User: The target is Stage V sporulation protein S from Desulfitobacteriaceae.

Target sequence: MENNSIGRKVTLKVGGNTNPIALKAAIAGHLSYGGNTVLLDCIGVAPNYIATKAIILLRGHLSTVGKNLEAYPIFHEVMVDNPTDSPVKTGIRWILDLR

Starting nanobody: QVQLQESGGGLVQPGGSLRLSCAASGSIFGIILMGWYRQVPGKERELVATISVGGIEGFADSARGRFTISRGNAKNTVYLQMNNLKPEDTAVYYCWSLTAGGGLRETWGQGTQVTVSS

Co-folded model of the target and the binder:
């Protein structure tokens, strides 16, 4: 069977102190190579704001070269490694593709 | 002209750990991403983990929670710490880099064998 037609996904960690310009560059690298789908897992306000800034900056850049960035948020549950306090956290996953 | 050299592969029992190293040399100032792919014979290379020059870490689903990626003191070395290894992690692991300039260019290492078997 052809494994080449199976979607390739990479999940990037977005923290509360992630630099949005660095995040934009990392997203661009992954999208440009191999047509990867990029997933941004964001828990809380700060990582989501950073992801949104990076997406906006990247969308502006890609439009100048005739490419369209599709960005789609969904809820995403994350199991944490500390089961005694909060075993599951709900975050937002941004799903990014080039069209 | 980036050259990548991997080390650290080997034979390990299930549940064990290995640390892979990759050193980049040559025209390294343009590198925007470094990381690891792996390949099982007869299958396409698949992403394992990446780290950007700005420290942004990326993981495939198979690696999340079990593997960590880091940079050395100089920007030109990357480490993959693999914990709780499973037989399905058996593969040739390739260091990979992406360089920006007049366009995007990939560079691949020679590969290092990781075998997880009891």
């Amino acid at each position: 069977m052809e494994n080449n037609s199976i979607g390739r996904k990479v999940t990037l960690k977005v923290g509360g102190n992630t630099n949005p310009i660095a995040l934009k560059a990392a997203i661009a690298g992954h999208l440009s190579y191999g047509g990867n789908t990029v997933l941004l897992d964001c828990i809380g306000v700060a990582p989501n704001y950073i992801a949104t800034k990076a997406i906006i900056l990247l969308r502006g850049h890609l439009s100048t070269v005739g490419k369209n960035l599709e960005a789609y948020p969904i809820f995403h549950e994350v199991m944490v490694d500390n089961p005694t306090d909060s075993p599951v956290k709900t975050g937002i996953r941004w799903i990014l593709d080039l069209r | 002209q980036v050259q990548l050299q991997e080390s650290g592969g080997g034979l390990v029992q299930p549940g064990g750990s290995l640390r892979l190293s990759c050193a980049a040399s040559g025209s390294i100032f343009g590198i925007i991403l470094m990381g690891w792919y792996r390949q099982v014979p007869g299958k396409e290379r698949e992403l394992v983990a990446t780290i950007s020059v700005g420290g942004i870490e990326g993981f495939a689903d198979s690696a999340r929670g079990r593997f960590t990626i880091s940079r050395g003191n100089a920007k030109n070395t990357v480490y993959l710490q693999m914990n709780n290894l499973k037989p399905e992690d058996t593969a040739v692991y390739y260091c990979w880099s992406l360089t920006a300039g007049g366009g995007l260019r990939e560079t691949w290492g020679q590969g290092t064998q990781v075998t997880v078997s009891s």

All structures and binding changes here are computed predictions, not laboratory measurements.

What does M34->I/V53->S/F59->G do to the nanobody?

Reply: Binder M34 and V53 have no stable target contact, while F59 makes a backbone-to-backbone hydrogen bond with target T11. Predicted affinity increases greatly, making this the running best. G59 keeps that bond, and binder D61 gains a hydrogen bond to target T11 and a salt bridge to target R93, though it nears the target's like-charged D41. Binder E57 and L98 stop packing against target K13 and G29, respectively. Removing the ring may let D61 settle closer, but no mutation can be credited alone.

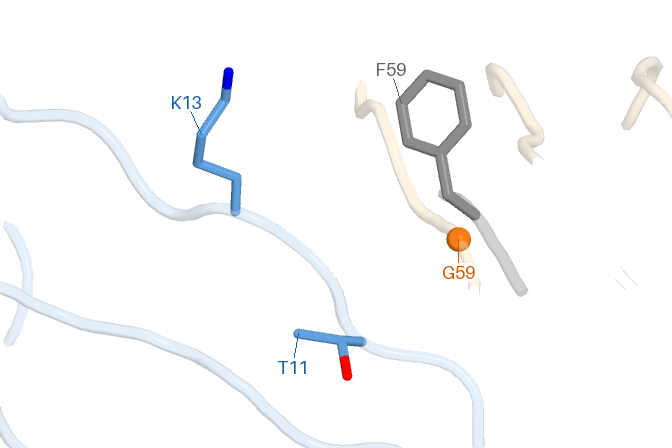
F59->G beside target T11 and K13, with the old side chain gray, the new orange and target residues blue. Only one of the repeated predictions is pictured each time, with dashes for its possible hydrogen bonds; a bond that most other predictions lack is treated as absent in the text.

User: Building on that, what about L33->S/I56->F/L104->N?

Reply: L33 rests against target G29 and H30, I56 against target L12, A22, L23 and A26, and L104 against target S32. This step is predicted to weaken binding severely and is dropped. No reliable pose emerges; polar replacements may sacrifice packing, or phenylalanine may crowd the hydrophobic patch.

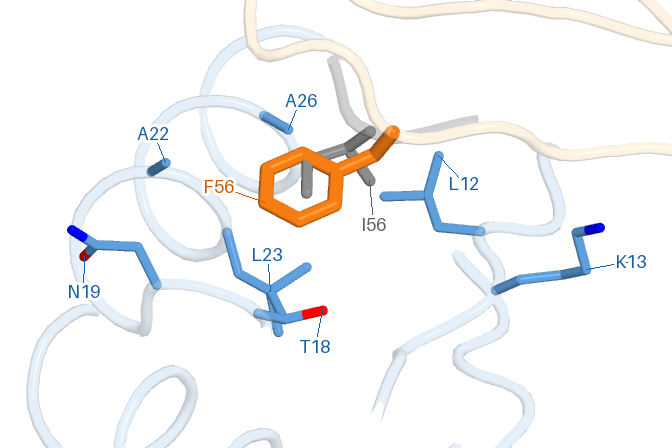
I56->F among target L12, A22, L23 and A26.

User: And A100->L/E106->D?

Reply: In CDR3, A100 has no lasting contact, while E106 packs against and hydrogen-bonds to target Y33. Predicted affinity increases, and both mutations join the running best. D106 keeps both interactions, and L100 makes no stable contact. Binder W96 gains a hydrogen bond to target Y33, and binder R45 a backbone hydrogen bond to target R8. The shorter acid may draw the loop closer, though its effect is not isolated.

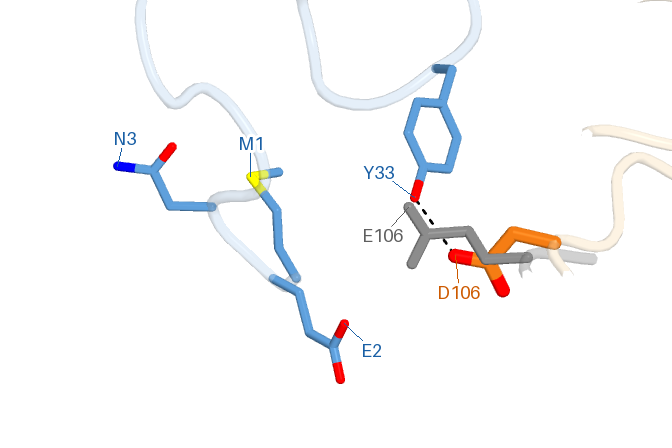
E106->D with target Y33, M1, E2 and N3.

User: How does L33->V/G58->L fare?

Reply: L33 contacts target G29 and H30, and G58 in CDR2 grazes target T11 and L12. Predicted affinity decreases sharply, so the running best stands. The pose is uncertain, but leucine may not fit where glycine lies against the target strand.

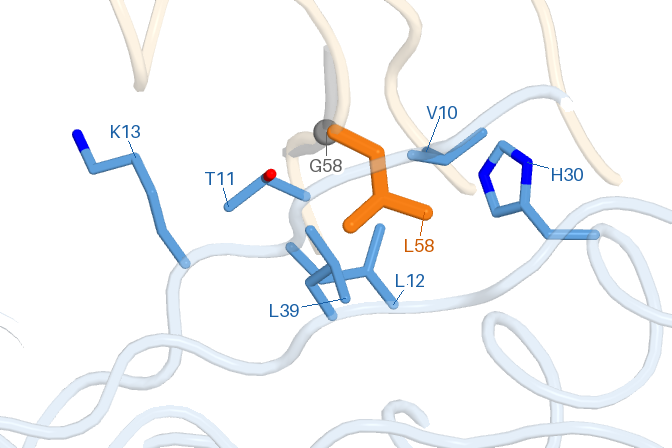
G58->L overlaid on the earlier pose, near target T11 and L12.

User: What about I34->M/D106->S?

Reply: I34 has no stable contact; D106 hydrogen-bonds to target Y33. The pair is predicted to weaken binding greatly and is not kept. S106 still touches that tyrosine but loses the bond, while binder I56 and L98 gain packing with target T18 and G29, respectively. The lost bond is a plausible cause, although restoring methionine could also matter indirectly.

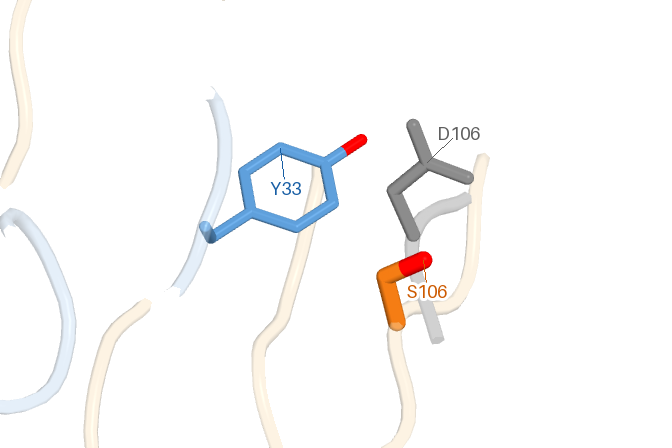
D106->S beside target Y33.

User: What happens with E57->S/L104->Y?

Reply: E57 holds target K13 through a backbone hydrogen bond and a salt bridge, and L104 touches target S32. Predicted affinity decreases steeply, and the variant is discarded. It has no dependable pose, but serine cannot supply the charge, and tyrosine may be too bulky.

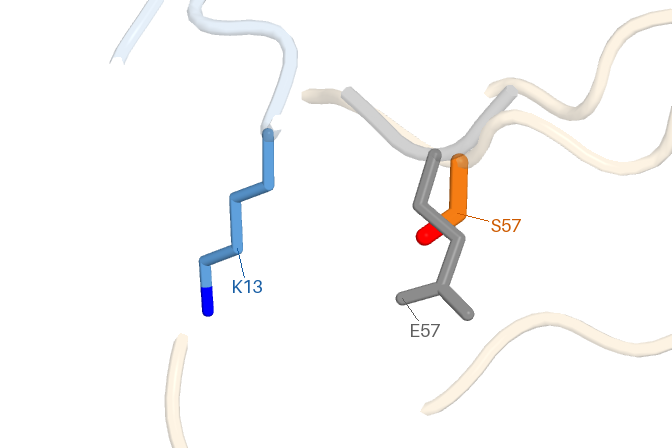
E57->S beside target K13.

User: And E57->D/L98->V?

Reply: E57 pairs with target K13, and L98 lies against target Y33 in the running best. Binding is predicted to weaken greatly, so neither mutation stays. The new contacts are unresolved. Both mutations preserve chemical character but shorten the side chain, suggesting that reach matters.

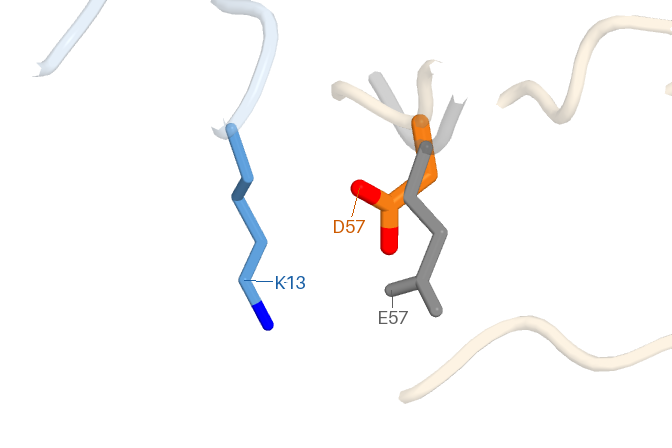
E57->D placed on the earlier pose, beside target K13.

User: What does S52->D/G59->R do?

Reply: S52 brushes target A26, and G59 bonds to the backbone of target T11. A large decrease in predicted affinity leaves the running best unchanged. Without a trustworthy pose, one can only infer that aspartate suits the nonpolar surface poorly or that arginine crowds the strand.

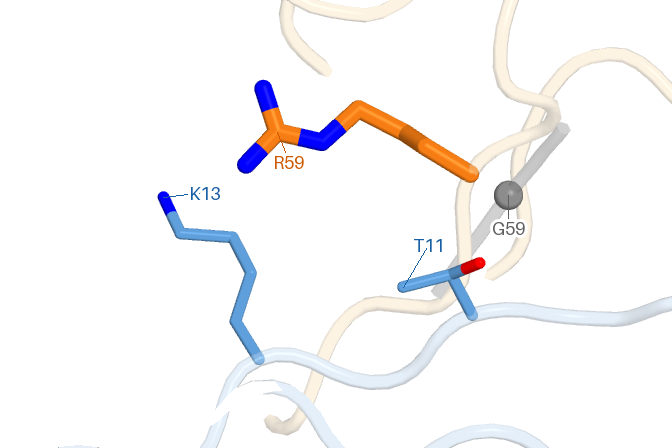
G59->R on the earlier pose, near target T11 and K13.

User: How about S52->E/I56->E/G58->I?

Reply: S52 and G58 touch the target lightly, while I56 covers the hydrophobic patch around target L23. This step is predicted to weaken binding drastically and is set aside. No clear pose results; burying a charge in that patch would probably be costly, as would filling glycine's narrow space.

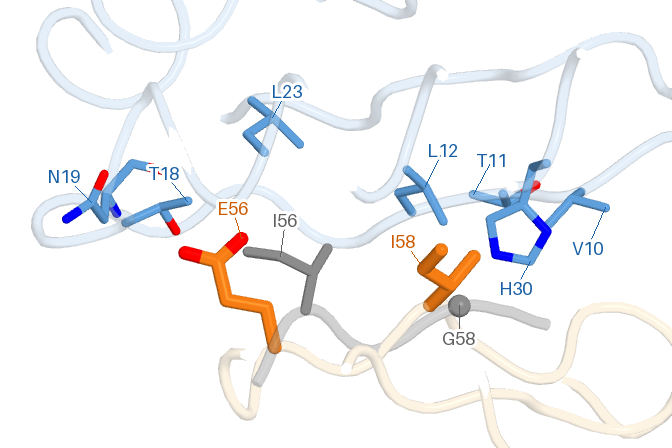
I56->E/G58->I on the earlier pose, with target T11, L12 and L23.

User: And E57->D/G58->M/G59->I?

Reply: The original three residues run along the target strand from T11 to K13, with backbone bonds at either end. Predicted affinity decreases greatly, so they stay. The variant cannot be placed reliably, and replacing both glycines may disrupt the strand pairing.

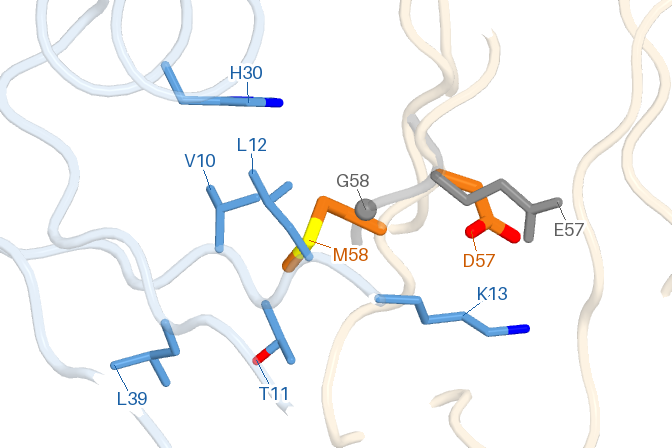
E57->D/G58->M on the earlier pose, along target T11, L12 and K13.

User: What comes of L98->V/L104->Y?

Reply: These leucines meet target Y33 and S32, respectively. Replacing them is predicted to weaken binding severely, and the running best holds. No firm pose explains why, but with CDR2 untouched, the result suggests that at least one of these CDR3 leucines matters.

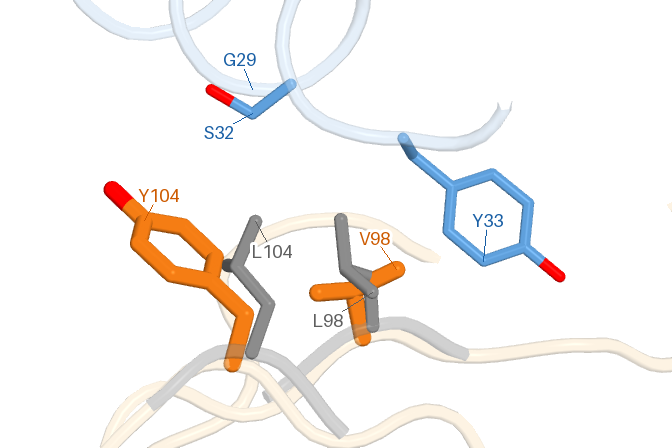
L98->V/L104->Y on the earlier pose, near target G29, S32 and Y33.

User: What about L33->T/E57->W/W96->F?

Reply: L33 sits against target G29 and H30, E57 pairs with target K13, and W96 hydrogen-bonds to target Y33. Predicted affinity decreases sharply, and nothing carries forward. The pose is unresolved, but tryptophan cannot form the salt bridge, and phenylalanine lacks a side-chain hydrogen-bond donor.

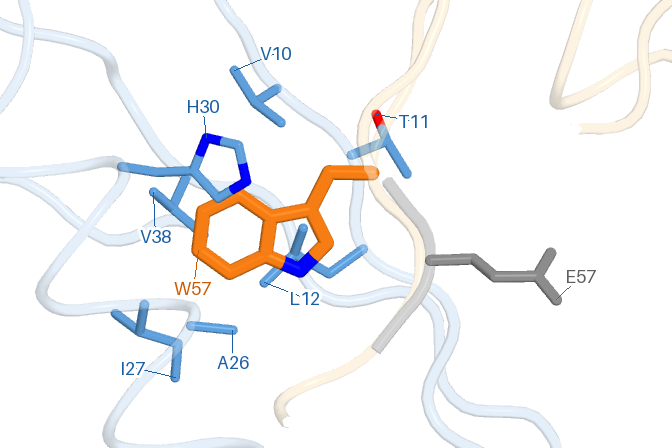
E57->W on the earlier pose, with target L12, A26 and H30.

User: How does G58->F/G59->T/L104->H do?

Reply: The glycines lie beside target T11, and L104 meets target S32. Binding is predicted to weaken greatly, so the step is rejected. Its contacts are uncertain, though crowding at the strand again seems plausible.

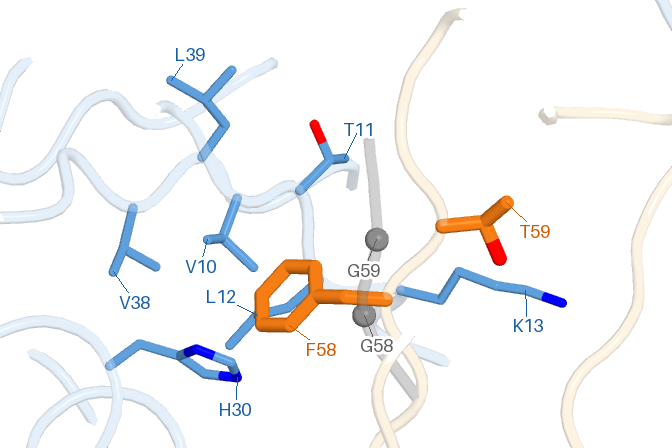
G58->F/G59->T on the earlier pose, along target V10 through K13.

User: And T50->Y/I56->Y/L98->Q?

Reply: T50 packs against and hydrogen-bonds to target H30, I56 occupies the hydrophobic patch, and L98 touches target Y33. Predicted affinity decreases heavily, leaving the running best in place. There is no convincing pose; two large rings may overfill spaces suited to smaller side chains.

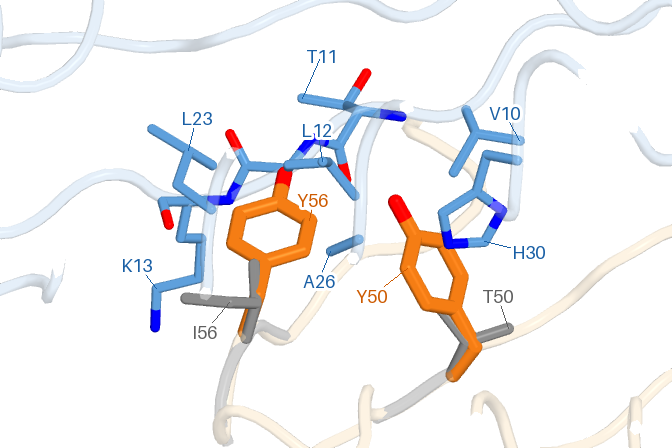
T50->Y/I56->Y on the earlier pose, near target L12, L23, A26 and H30.

User: What does I32->E/T50->S do?

Reply: Binder I32 skims target G29, while T50 both bonds to and rests against target H30. The step is predicted to weaken binding greatly and is dropped. S50 keeps the bond but loses the packing. Binder E32 now touches target A25, and L98 regains target G29, but E57 loses its backbone bond to target K13 and W96 its bond to target Y33. Losing threonine's methyl group, adding a charge, or both may shift the binder.

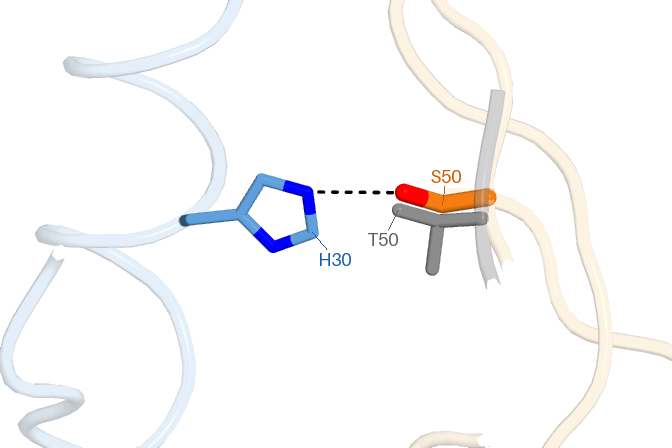
T50->S beside target H30.

User: How about L33->H/T50->L/E57->W?

Reply: L33 and T50 both contact target H30, and E57 pairs with target K13. Predicted affinity decreases steeply, so all three stay as they were. No pose is reliable, but losing both the hydroxyl and the acid could explain the decline.

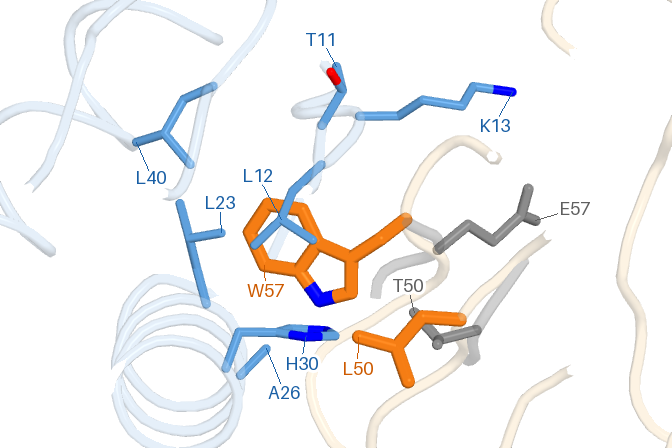
T50->L/E57->W on the earlier pose, near target K13 and H30.

User: And L33->R/S52->A/L104->Y?

Reply: All three face a target helix: L33 at its G29 and H30, S52 lightly at its A26, and L104 at its S32. This combination is predicted to weaken binding severely and is not adopted. Its placement is unclear, though arginine or tyrosine may be too large to lie against the helix.

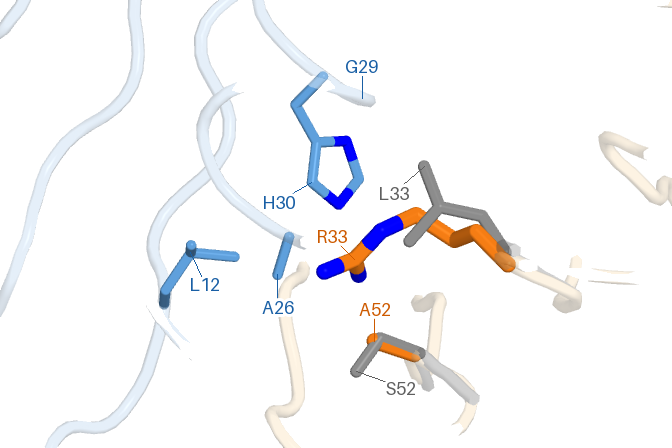
L33->R/S52->A on the earlier pose, with target A26, G29 and H30.

User: Which design is best overall, and what does this target want?

Reply: The best carries M34->I/V53->S/F59->G/A100->L/E106->D. Its predicted affinity is far above that of the starting nanobody, and its interface is modelled with moderate confidence.

Final sequence: QVQLQESGGGLVQPGGSLRLSCAASGSIFGIILIGWYRQVPGKERELVATISSGGIEGGADSARGRFTISRGNAKNTVYLQMNNLKPEDTAVYYCWSLTLGGGLRDTWGQGTQVTVSS

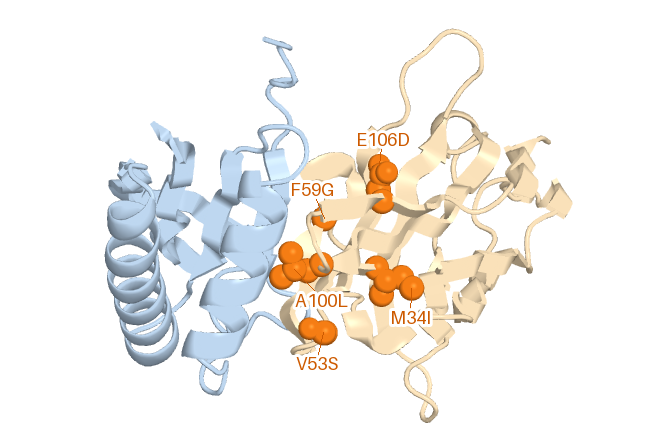
The final complex, with the target pale blue, the binder pale orange and side chains that differ from the start as orange spheres.

The predictions favor a CDR2 that pairs with the target strand from T11 to K13, with glutamate at binder position 57 and glycines at 58 and 59. Nearby, they favor aliphatic I56 on the patch formed by target L12, A22, L23 and A26, and T50, offering both hydroxyl and methyl, at target H30. Binder leucines 33, 98 and 104 cover the target surface from G29 to Y33, while binder W96 and D106 hydrogen-bond to that tyrosine.

The framework contributes too: binder E44, D61 and R64 form salt bridges with target R8, R93 and D41, respectively, and binder L47 rests on target V10, though none of these is varied.

The predictions disfavor bulk at binder positions 58 and 59, rings or charge at 56, replacing E57, T50 or the three leucines, and losing the hydrogen bonds to target Y33. Because every step combines mutations, these preferences for individual positions remain inferences.